The target was histidinol-phosphatase from Eubacteriales.

Target sequence: MRSNYHTHTYRCNHATGTIEDYVKEAIKANIDEIGISDHLPHPGKNIDNYHRMAYEDLEDYFGKIEEAIEKYGDKISIKRSIECEYFPDFGWLYEELKDKYKADYLALGVHFFPYKGEWVYVGTIELTPEILMIYADFVVEAIKSGYFSYLAHPDLFGMTYKNWDERAEEASKRILKAAEEMNMPIEINVNGMRKNKISYNNGERYQYPIKEFWELSKEYNVKRIVGIDAHNPEEMHDLDMGLNFAKEHDLTIIDRLEVNK

Starting binder sequence: MDFEKLYNNPNFRIKVSEIAIKMQRIILEHVAEGGNEELGKLYWDFLYSIPDYDDEELLQELKELLEAFEEEGLEV

Structure prediction before any mutation:
């Protein structure tokens, strides 16, 4: 079975294509199940609201997913979702997504974390060992909140924490242990493989997935899933980049997210 | 700002991070008061792109954004 649960749309203002465009392209790419999972709006938060839909657009967003299910559901399985930041006071919104909008799962993508009184994008700040641990502990808090069904790009800190060291290992162990305890699948993310590589000693690496993180994951009883993290419909053809990474590193993966538990 | 001094700082990326966080407070307040929303979007586009820039590209993009802030009367 071929699946992808991490798909953006034009609604986030840094991707192209409608929900229908992604569904059509997923069919062409021989994907059996697609989750539509654009960025969560942040009502009442003074933070980036340009790279996500407005809260008021949620009804139309889920409505367009329903239209796609009706039109294409005999050719491909389509799941309702949102990629969420974690805000401790958004419990009401996570429940509304499940109860009102009937989201099949919620993806957790921790791009922002609290640092010195601000919500900071993890890619903005040059991560020191101290700040990495602050970020990792916030990721752990988000995992343990119980709102989310899977963790997108668990090794996202690789964007700005360039060298694998003892602190990267410790941060990764905390994330992996939390995911194991919560039985939360973690994502091998293809989008990080499309980004500019990081210079690393006398070689290069992906920003993410980080080889050392995924090798370390073998010490934990965690479920691994590939996510395309598509921002253009053509990227629906990139699933094999993630599958090949898993094969290269001898990682067992799941090909179906267990939803509605 | 002395961009040559900034670029030659051994902690260049850390210094850019500090500037970007300060800019975040400024732009969020500016837009909340009914300011230039297009500049707000340009700030976030820059911020999300930081990991993908090499140091020369990062310096150039920061210069352009700071000029845009100055044109709006925003002191960083």
């Amino acid at each position: 079975m071929r699946s992808n649960y991490h798909t953006h749309t034009y609604r986030c203002n840094h991707a192209t294509g409608t929900i229908e465009d992604y569904v059509k392209e997923a069919i062409k790419a021989n994907i059996d199940e697609i989750g539509i999972s654009d960025h969560l709006p942040h009502p009442g938060k003074n933070i980036d609201n340009y790279h996500r839909m407005a809260y008021e657009d949620l009804e139309d967003y889920f409505g367009k997913i329903e239209e796609a299910i009706e039109k294409y559901g005999d050719k491909i399985s389509i799941k309702r979702s949102i990629e969420c930041e974690y805000f401790p006071d958004f419990g009401w919104l996570y429940e509304e997504l499940k109860d009102k909008y009937k989201a099949d799962y919620l993806a957790l993508g921790v791009h922002f974390f609290p640092y010195k009184g601000e919500w900071v994008y993890v890619g903005t700040i040059e991560l020191t060992p101290e700040i990495l641990m602050i970020y990792a502990d916030f990721v752990v808090e988000a995992i343990k909140s119980g709102y989310f069904s899977y963790l997108a790009h668990p090794d996202l800190f690789g964007m700005t924490y360039k060298n694998w060291d003892e602190r990267a290992e410790e941060a990764s162990k905390r994330i992996l242990k939390a995911a194991e305890e919560m039985n939360m699948p973690i994502e091998i993310n293809v989008n990080g493989m499309r980004k500019n590589k990081i210079s690393y000693n006398n070689g290069e690496r992906y920003q993410y997935p980080i080889k050392e993180f995924w090798e370390l994951s073998k010490e934990y009883n965690v479920k691994r899933i590939v996510g395309i993290d598509a921002h253009n419909p053509e990227e629906m053809h990139d699933l094999d980049m993630g599958l090949n990474f898993a094969k290269e590193h001898d990682l067992t993966i799941i090909d179906r997210l267990e939803v509605n538990k | 700002m002395d961009f040559e001094k900034l670029y030659n700082n051994p902690n260049f990326r850390i210094k850019v991070s500090e500037i970007a966080i300060k800019m975040q407070r400024i732009i969020l307040e500016h837009v909340a008061e009914g300011g230039n929303e297009e500049l707000g979007k340009l700030y976030w586009d820059f911020l999300y792109s930081i990991p993908d820039y090499d140091d020369e590209e990062l310096l150039q993009e920061l210069k352009e954004l700071l000029e845009a802030f100055e044109e709006e009367g925003l002191e960083v």

All structures and binding outcomes described here were predicted by computation, not measured.

The first round mutated binder tryptophan 44 to arginine in helix 3, where the indole lay against target Ile47, Asp48, Tyr50 and Phe112. The calculation strongly disfavored it. The variant could not be placed reliably on the target, suggesting that this largely hydrophobic patch needed a broad ring rather than a flexible, charged chain.

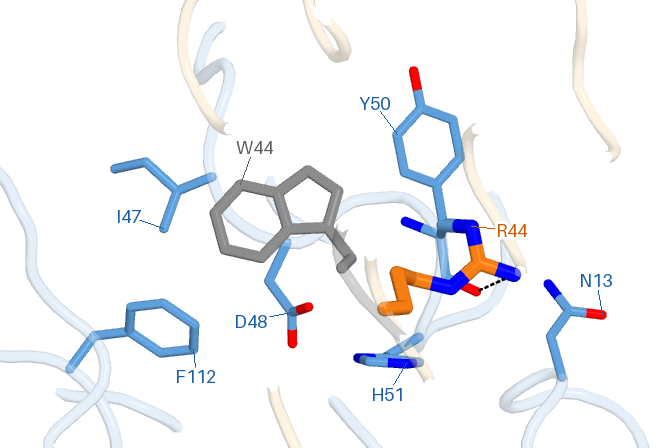
Binder tryptophan 44 (gray) to arginine (orange), with target residues in blue, including Ile47, Tyr50 and Phe112. Dashes in these pictures mark polar contacts in a single prediction; the text goes by what most predictions agree on, which may be fewer bonds.

Round 2 changed isoleucine 50 to valine at a helix 3 contact with target Thr124. The variant ranked higher and became the incumbent. Valine kept that contact, and the backbone of binder Leu47 gained a hydrogen bond to the same threonine, perhaps because the smaller side chain let the helix settle closer.

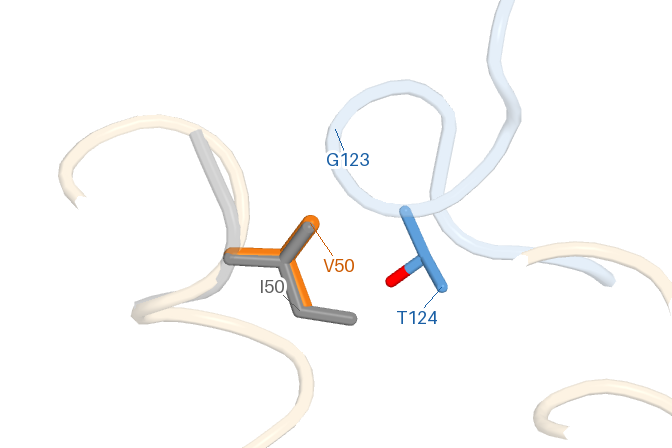
Isoleucine 50 to valine, beside target Gly123 and Thr124.

Round 3 combined glutamine 24 to methionine and leucine 28 to arginine (helix 2) with aspartate 45 to tyrosine (helix 3). On the target, the glutamine had hydrogen-bonded to the Trp119 backbone, the leucine had touched Asn46 and Ile47, and the aspartate had hydrogen-bonded to His51. Predicted binding was greatly reduced. Arginine formed a salt bridge with target Glu118 and methionine met Trp119 and Val120, but both hydrogen bonds disappeared, as did one from binder Glu37 to target Tyr50, possibly outweighing the additions.

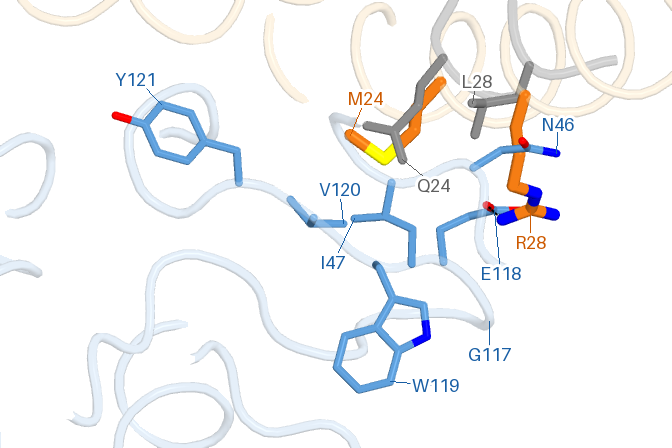
Leucine 28 to arginine and glutamine 24 to methionine, near target Asn46, Glu118 and Trp119.

Round 4 mutated serine 17 to arginine (helix 2), leucine 28 to phenylalanine and aspartate 52 to threonine (helix 3). The serine had hydrogen-bonded to the target backbone at Thr124 and Glu126, and the aspartate to target Asn196 and Gln207. A large predicted loss followed. All these bonds vanished, and packing by arginine against target Ile125 and phenylalanine against Lys45 and Asn46 apparently could not compensate.

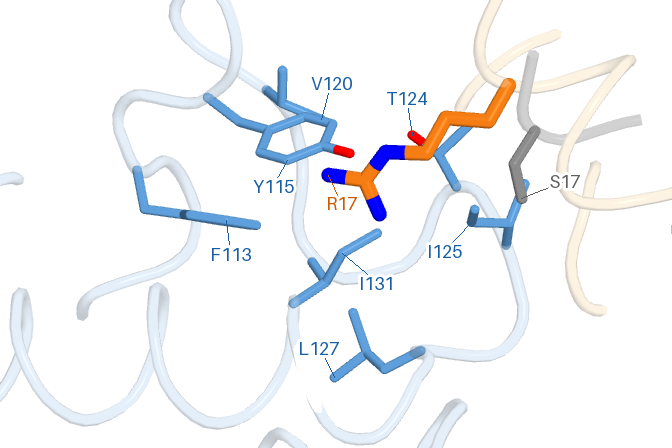
Serine 17 to arginine, near target Thr124 and Ile125.

Round 5 changed glutamine 24 to methionine, leucine 28 to asparagine and aspartate 52 to serine, whose respective target partners included Trp119, Ile47 and Gln207. This design ranked far lower. Asparagine bonded to the backbone of target Asn46 and methionine touched Glu118, but serine found no lasting partner. Losing the aspartate's bonds may again have contributed.

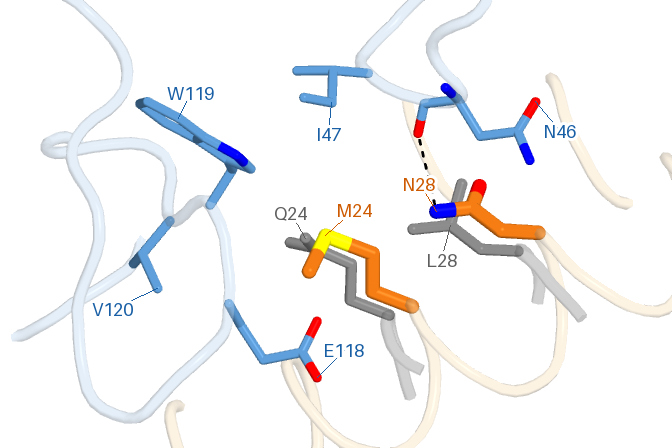
Glutamine 24 to methionine and leucine 28 to asparagine, near target Asn46, Glu118 and Trp119.

Round 6 combined leucine 28 to glutamate with leucine 42 to lysine and leucine 47 to serine, the latter two in helix 3. Binder Leu28 had touched target Asn46 and Ile47, Leu47 had rested on target Tyr121 and Thr124, and Leu42 had no stable partner. The set was computed to be favorable and was carried forward. Serine added a side-chain hydrogen bond to target Thr124, and glutamate a backbone bond to Asn46, despite lying near the like-charged Glu118. Lysine stayed off the interface. The new bonds plausibly helped, although no mutation was tested alone.

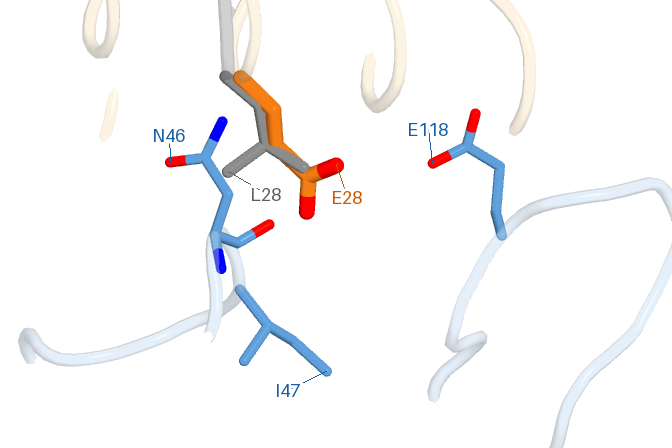
Leucine 28 to glutamate, with target Asn46, Ile47 and Glu118.

Round 7 changed arginine 13 to lysine (helix 2), lysine 41 to leucine and proline 51 to arginine (both helix 3). Their respective target contacts had been Glu126, Tyr50, and Gly123 with Met159. The combination was strongly disfavored. The new arginine bonded to target Gln207 but approached Lys195, while binder Asp45 and Tyr48 lost contacts with target His51 and Phe112. Charge repulsion and removal of the rigid proline may have shifted the helix.

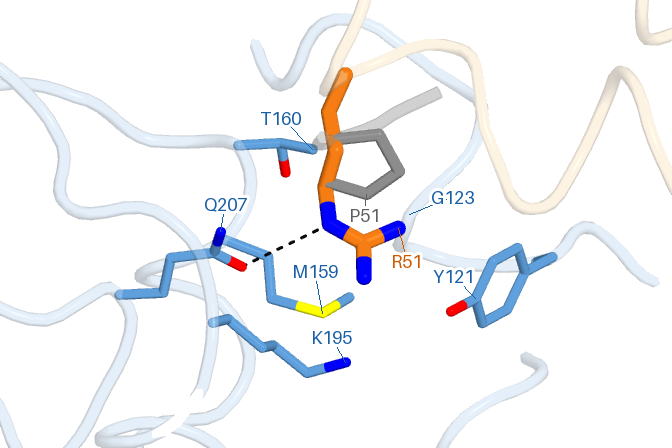
Proline 51 to arginine, near target Met159, Lys195 and Gln207.

Round 8 mutated isoleucine 14 to glutamate where helix 2 met target Glu126. Predicted binding was unchanged, and the incumbent stayed. Glutamate retained that contact and reached target Thr128, suggesting that a hydrophobic residue was unnecessary here.

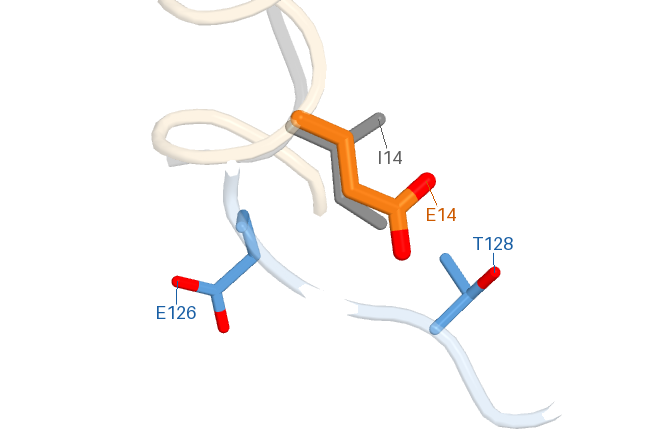
Isoleucine 14 to glutamate, beside target Glu126 and Thr128.

Round 9 introduced arginine 25 to lysine (helix 2), lysine 41 to glycine and valine 50 to phenylalanine. The arginine had formed a salt bridge with target Glu118 and bonded to the Lys116 backbone; the others had touched target Tyr50 and Thr124. The variant ranked level with the incumbent and was not kept. The arginine's polar links were lost and glycine only grazed Tyr50, but phenylalanine spread across target Gly123, Thr124, Glu126 and Thr160, so gains and losses may have cancelled.

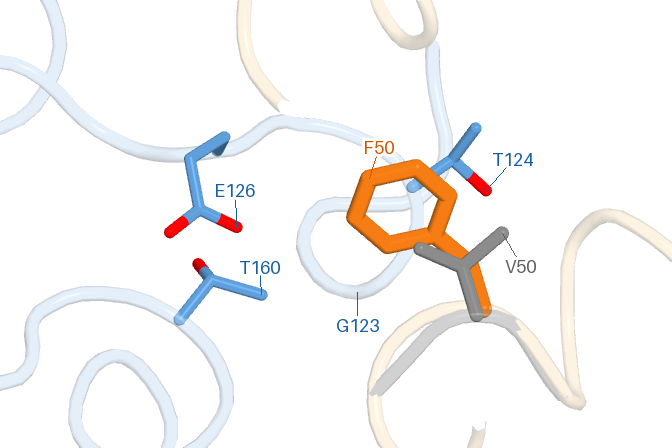
Valine 50 to phenylalanine, with target Gly123, Thr124, Glu126 and Thr160.

In round 10, alanine 20 to aspartate altered a helix 2 residue in marginal contact with target Thr124. Predicted binding was reduced. Aspartate pressed against that threonine without forming a hydrogen bond, so its charge probably paid a desolvation cost.

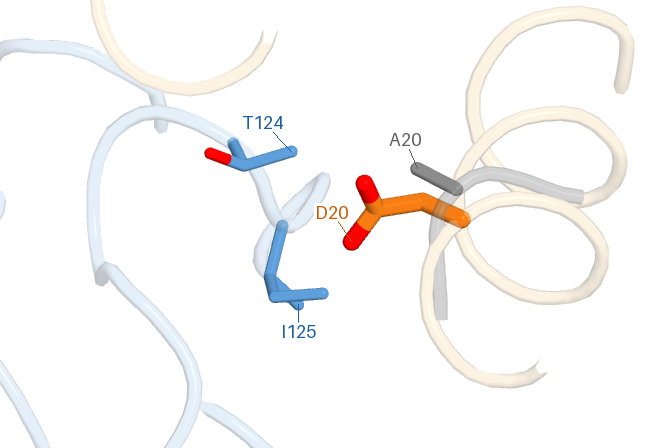
Alanine 20 to aspartate, beside target Thr124 and Ile125.

Round 11 combined isoleucine 21 to valine (helix 2), glutamate 37 to leucine (helix 3) and serine 47 to asparagine. The isoleucine had contacted target Tyr115 and Ile125, while the others hydrogen-bonded to target Tyr50 and Thr124. The result was a predicted loss. Those bonds survived, but valine touched target Glu118 instead, pointing to lost hydrophobic packing as a possible cause.

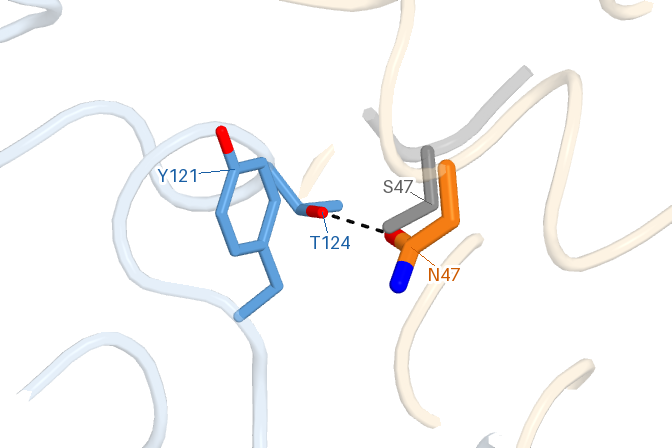
Serine 47 to asparagine, beside target Tyr121 and Thr124.

Round 12 tested arginine 25 to lysine alone, opposite target Lys116 and Glu118. The calculation favored neither version, so arginine remained. Lysine still touched Glu118 but made neither the salt bridge nor the hydrogen bond, implying that these contributed little.

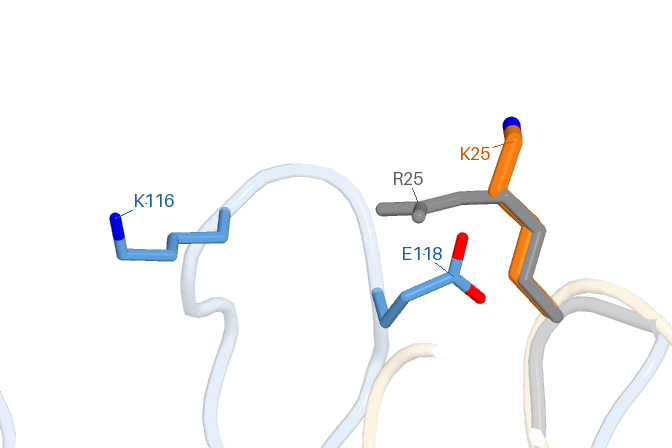
Arginine 25 to lysine, with target Lys116 and Glu118.

Round 13 changed lysine 41 to phenylalanine at its contact with target Tyr50. The mutation was computed to be neutral and was not adopted. The ring also lay against Tyr50, but binder Glu37 lost its backbone bond there, perhaps offsetting any aromatic benefit.

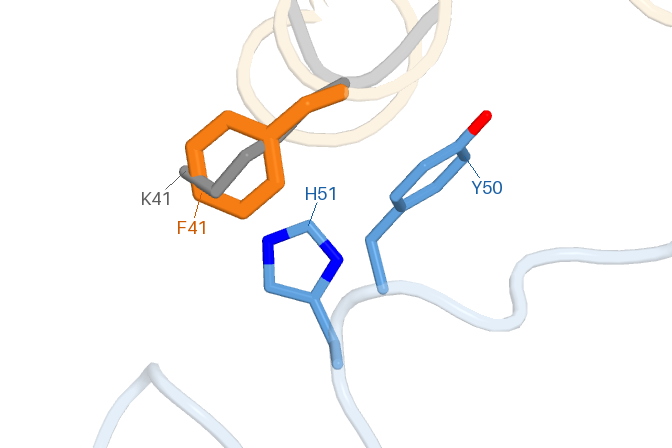
Lysine 41 to phenylalanine, beside target Tyr50 and His51.

Round 14 mutated isoleucine 14 to tryptophan, glutamate 37 to serine and tyrosine 48 to lysine. The first two had contacted target Glu126 and Tyr50; the tyrosine, in helix 3, had nestled among target Asp48, His51, Phe112 and Tyr121, hydrogen-bonding to the aspartate. The design ranked far lower. No dependable binding arrangement emerged, plausibly because the aromatic ring was gone, although the other mutations could have contributed.

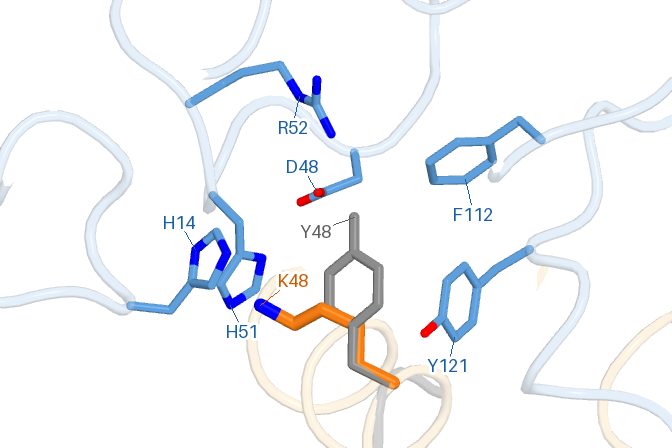
Tyrosine 48 to lysine, overlaid on the incumbent's pose near target Asp48, His51, Phe112 and Tyr121.

Round 15 combined glutamine 24 to glutamate, lysine 41 to arginine and tyrosine 48 to phenylalanine, whose respective target partners included Trp119, Tyr50 and Asp48. Predicted binding was essentially unchanged, leaving the incumbent in place. Phenylalanine preserved the ring's packing without the hydroxyl bond, glutamate lost the Trp119 bond and sat near target Glu118, and arginine bonded to the backbone of target Asn13. Unless that new bond masked a cost, both lost bonds seemed dispensable.

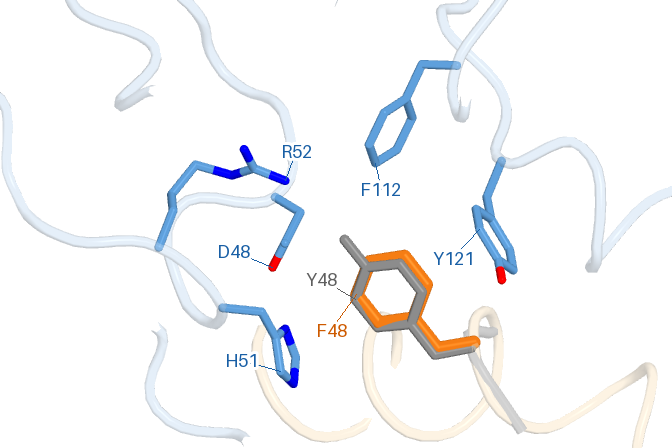
Tyrosine 48 to phenylalanine, among target Asp48, His51, Phe112 and Tyr121.

Round 16 changed serine 17 to leucine, tyrosine 43 to histidine (helix 3) and valine 50 to threonine. The serine had bonded to the backbone of target Glu126, while the valine touched target Thr124 and the tyrosine merely brushed it. The set was computed to be highly unfavorable. Threonine gained bonds to the target backbone at Gly123 and Thr124, and histidine made no lasting contact. Leucine lost the Glu126 bond and may have crowded binder Ile21 away from target Ile125.

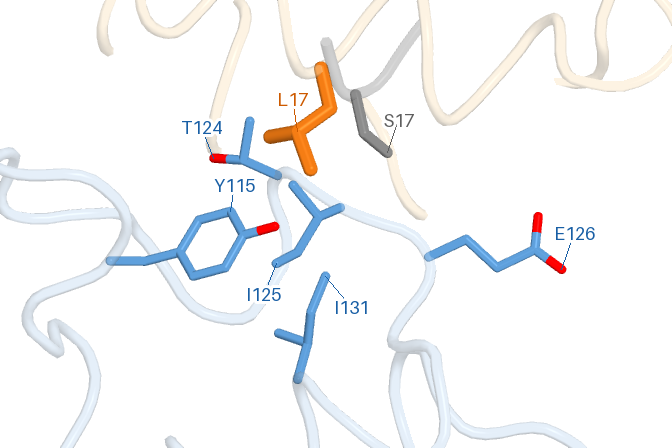
Serine 17 to leucine, near target Thr124, Ile125 and Glu126.

Round 17 isolated arginine 13 to lysine, which lay against target Glu126 and near Lys162. There was no predicted gain or loss, and arginine was retained. Lysine reproduced both the packing and the like-charge proximity, making it an unlikely cause of the round 7 loss.

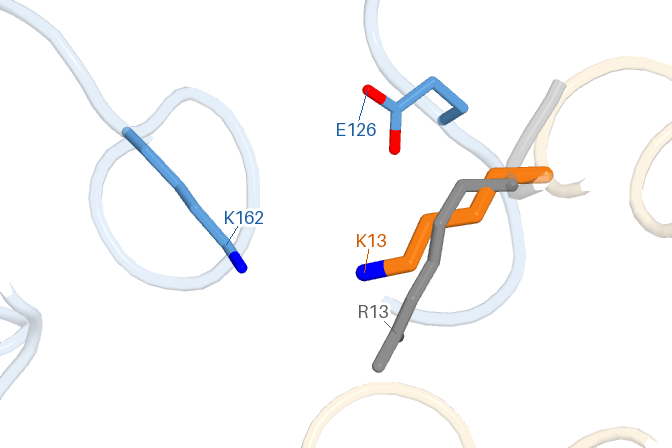
Arginine 13 to lysine, with target Glu126 and Lys162.

Round 18 mutated serine 17 to asparagine at its contacts with target Ile125 and the Glu126 backbone. The variant ranked alongside the incumbent without replacing it. Asparagine touched both residues and preserved the hydrogen bond, which may explain its tolerance.

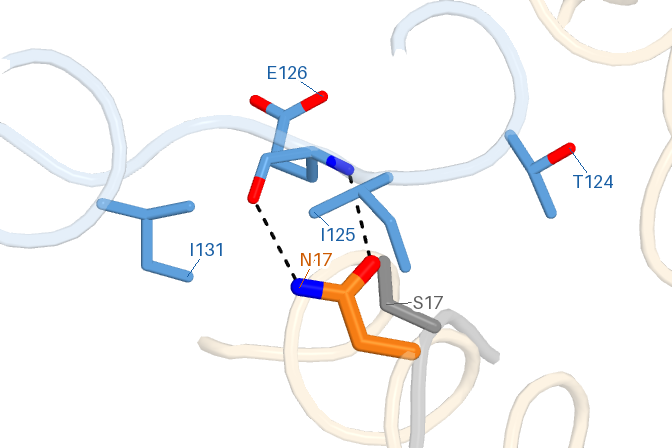
Serine 17 to asparagine, near target Thr124, Ile125 and Glu126.

The best design overall came from round 6 and ranked far higher than the start, with a confidently predicted interface. It carried leucine 28 to glutamate, leucine 42 to lysine, leucine 47 to serine and isoleucine 50 to valine.

Final binder sequence: MDFEKLYNNPNFRIKVSEIAIKMQRIIEEHVAEGGNEELGKKYWDFSYSVPDYDDEELLQELKELLEAFEEEGLEV

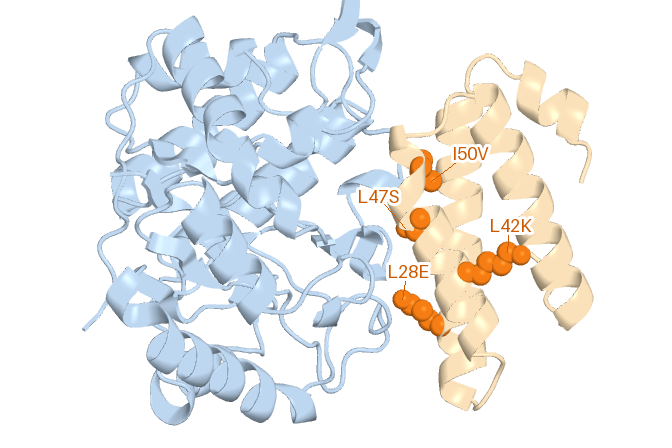
The final complex, with the target pale blue, the binder pale orange and the mutated side chains as orange spheres.

Overall, the predictions favored aromatic anchors on binder helix 3: Trp44 against target Ile47, Tyr50 and Phe112, and tyrosine or phenylalanine at position 48 against target His51, Phe112 and Tyr121. Near target Thr124, they preferred valine over isoleucine at position 50 and favored a hydrogen-bonding Ser47, the latter introduced together with Glu28 and Lys42. On helix 2, they supported serine or asparagine at position 17 to bond with the target backbone. Evidence from combined mutations also favored keeping binder Ile21 and Pro51 for packing, and Asp45 and Asp52 for hydrogen bonds, whereas positions 13, 14, 25 and 41 tolerated substitution. The calculations disfavored arginine at position 44, aspartate at position 20, and combinations placing lysine at 48, arginine at 51, or arginine or leucine at 17.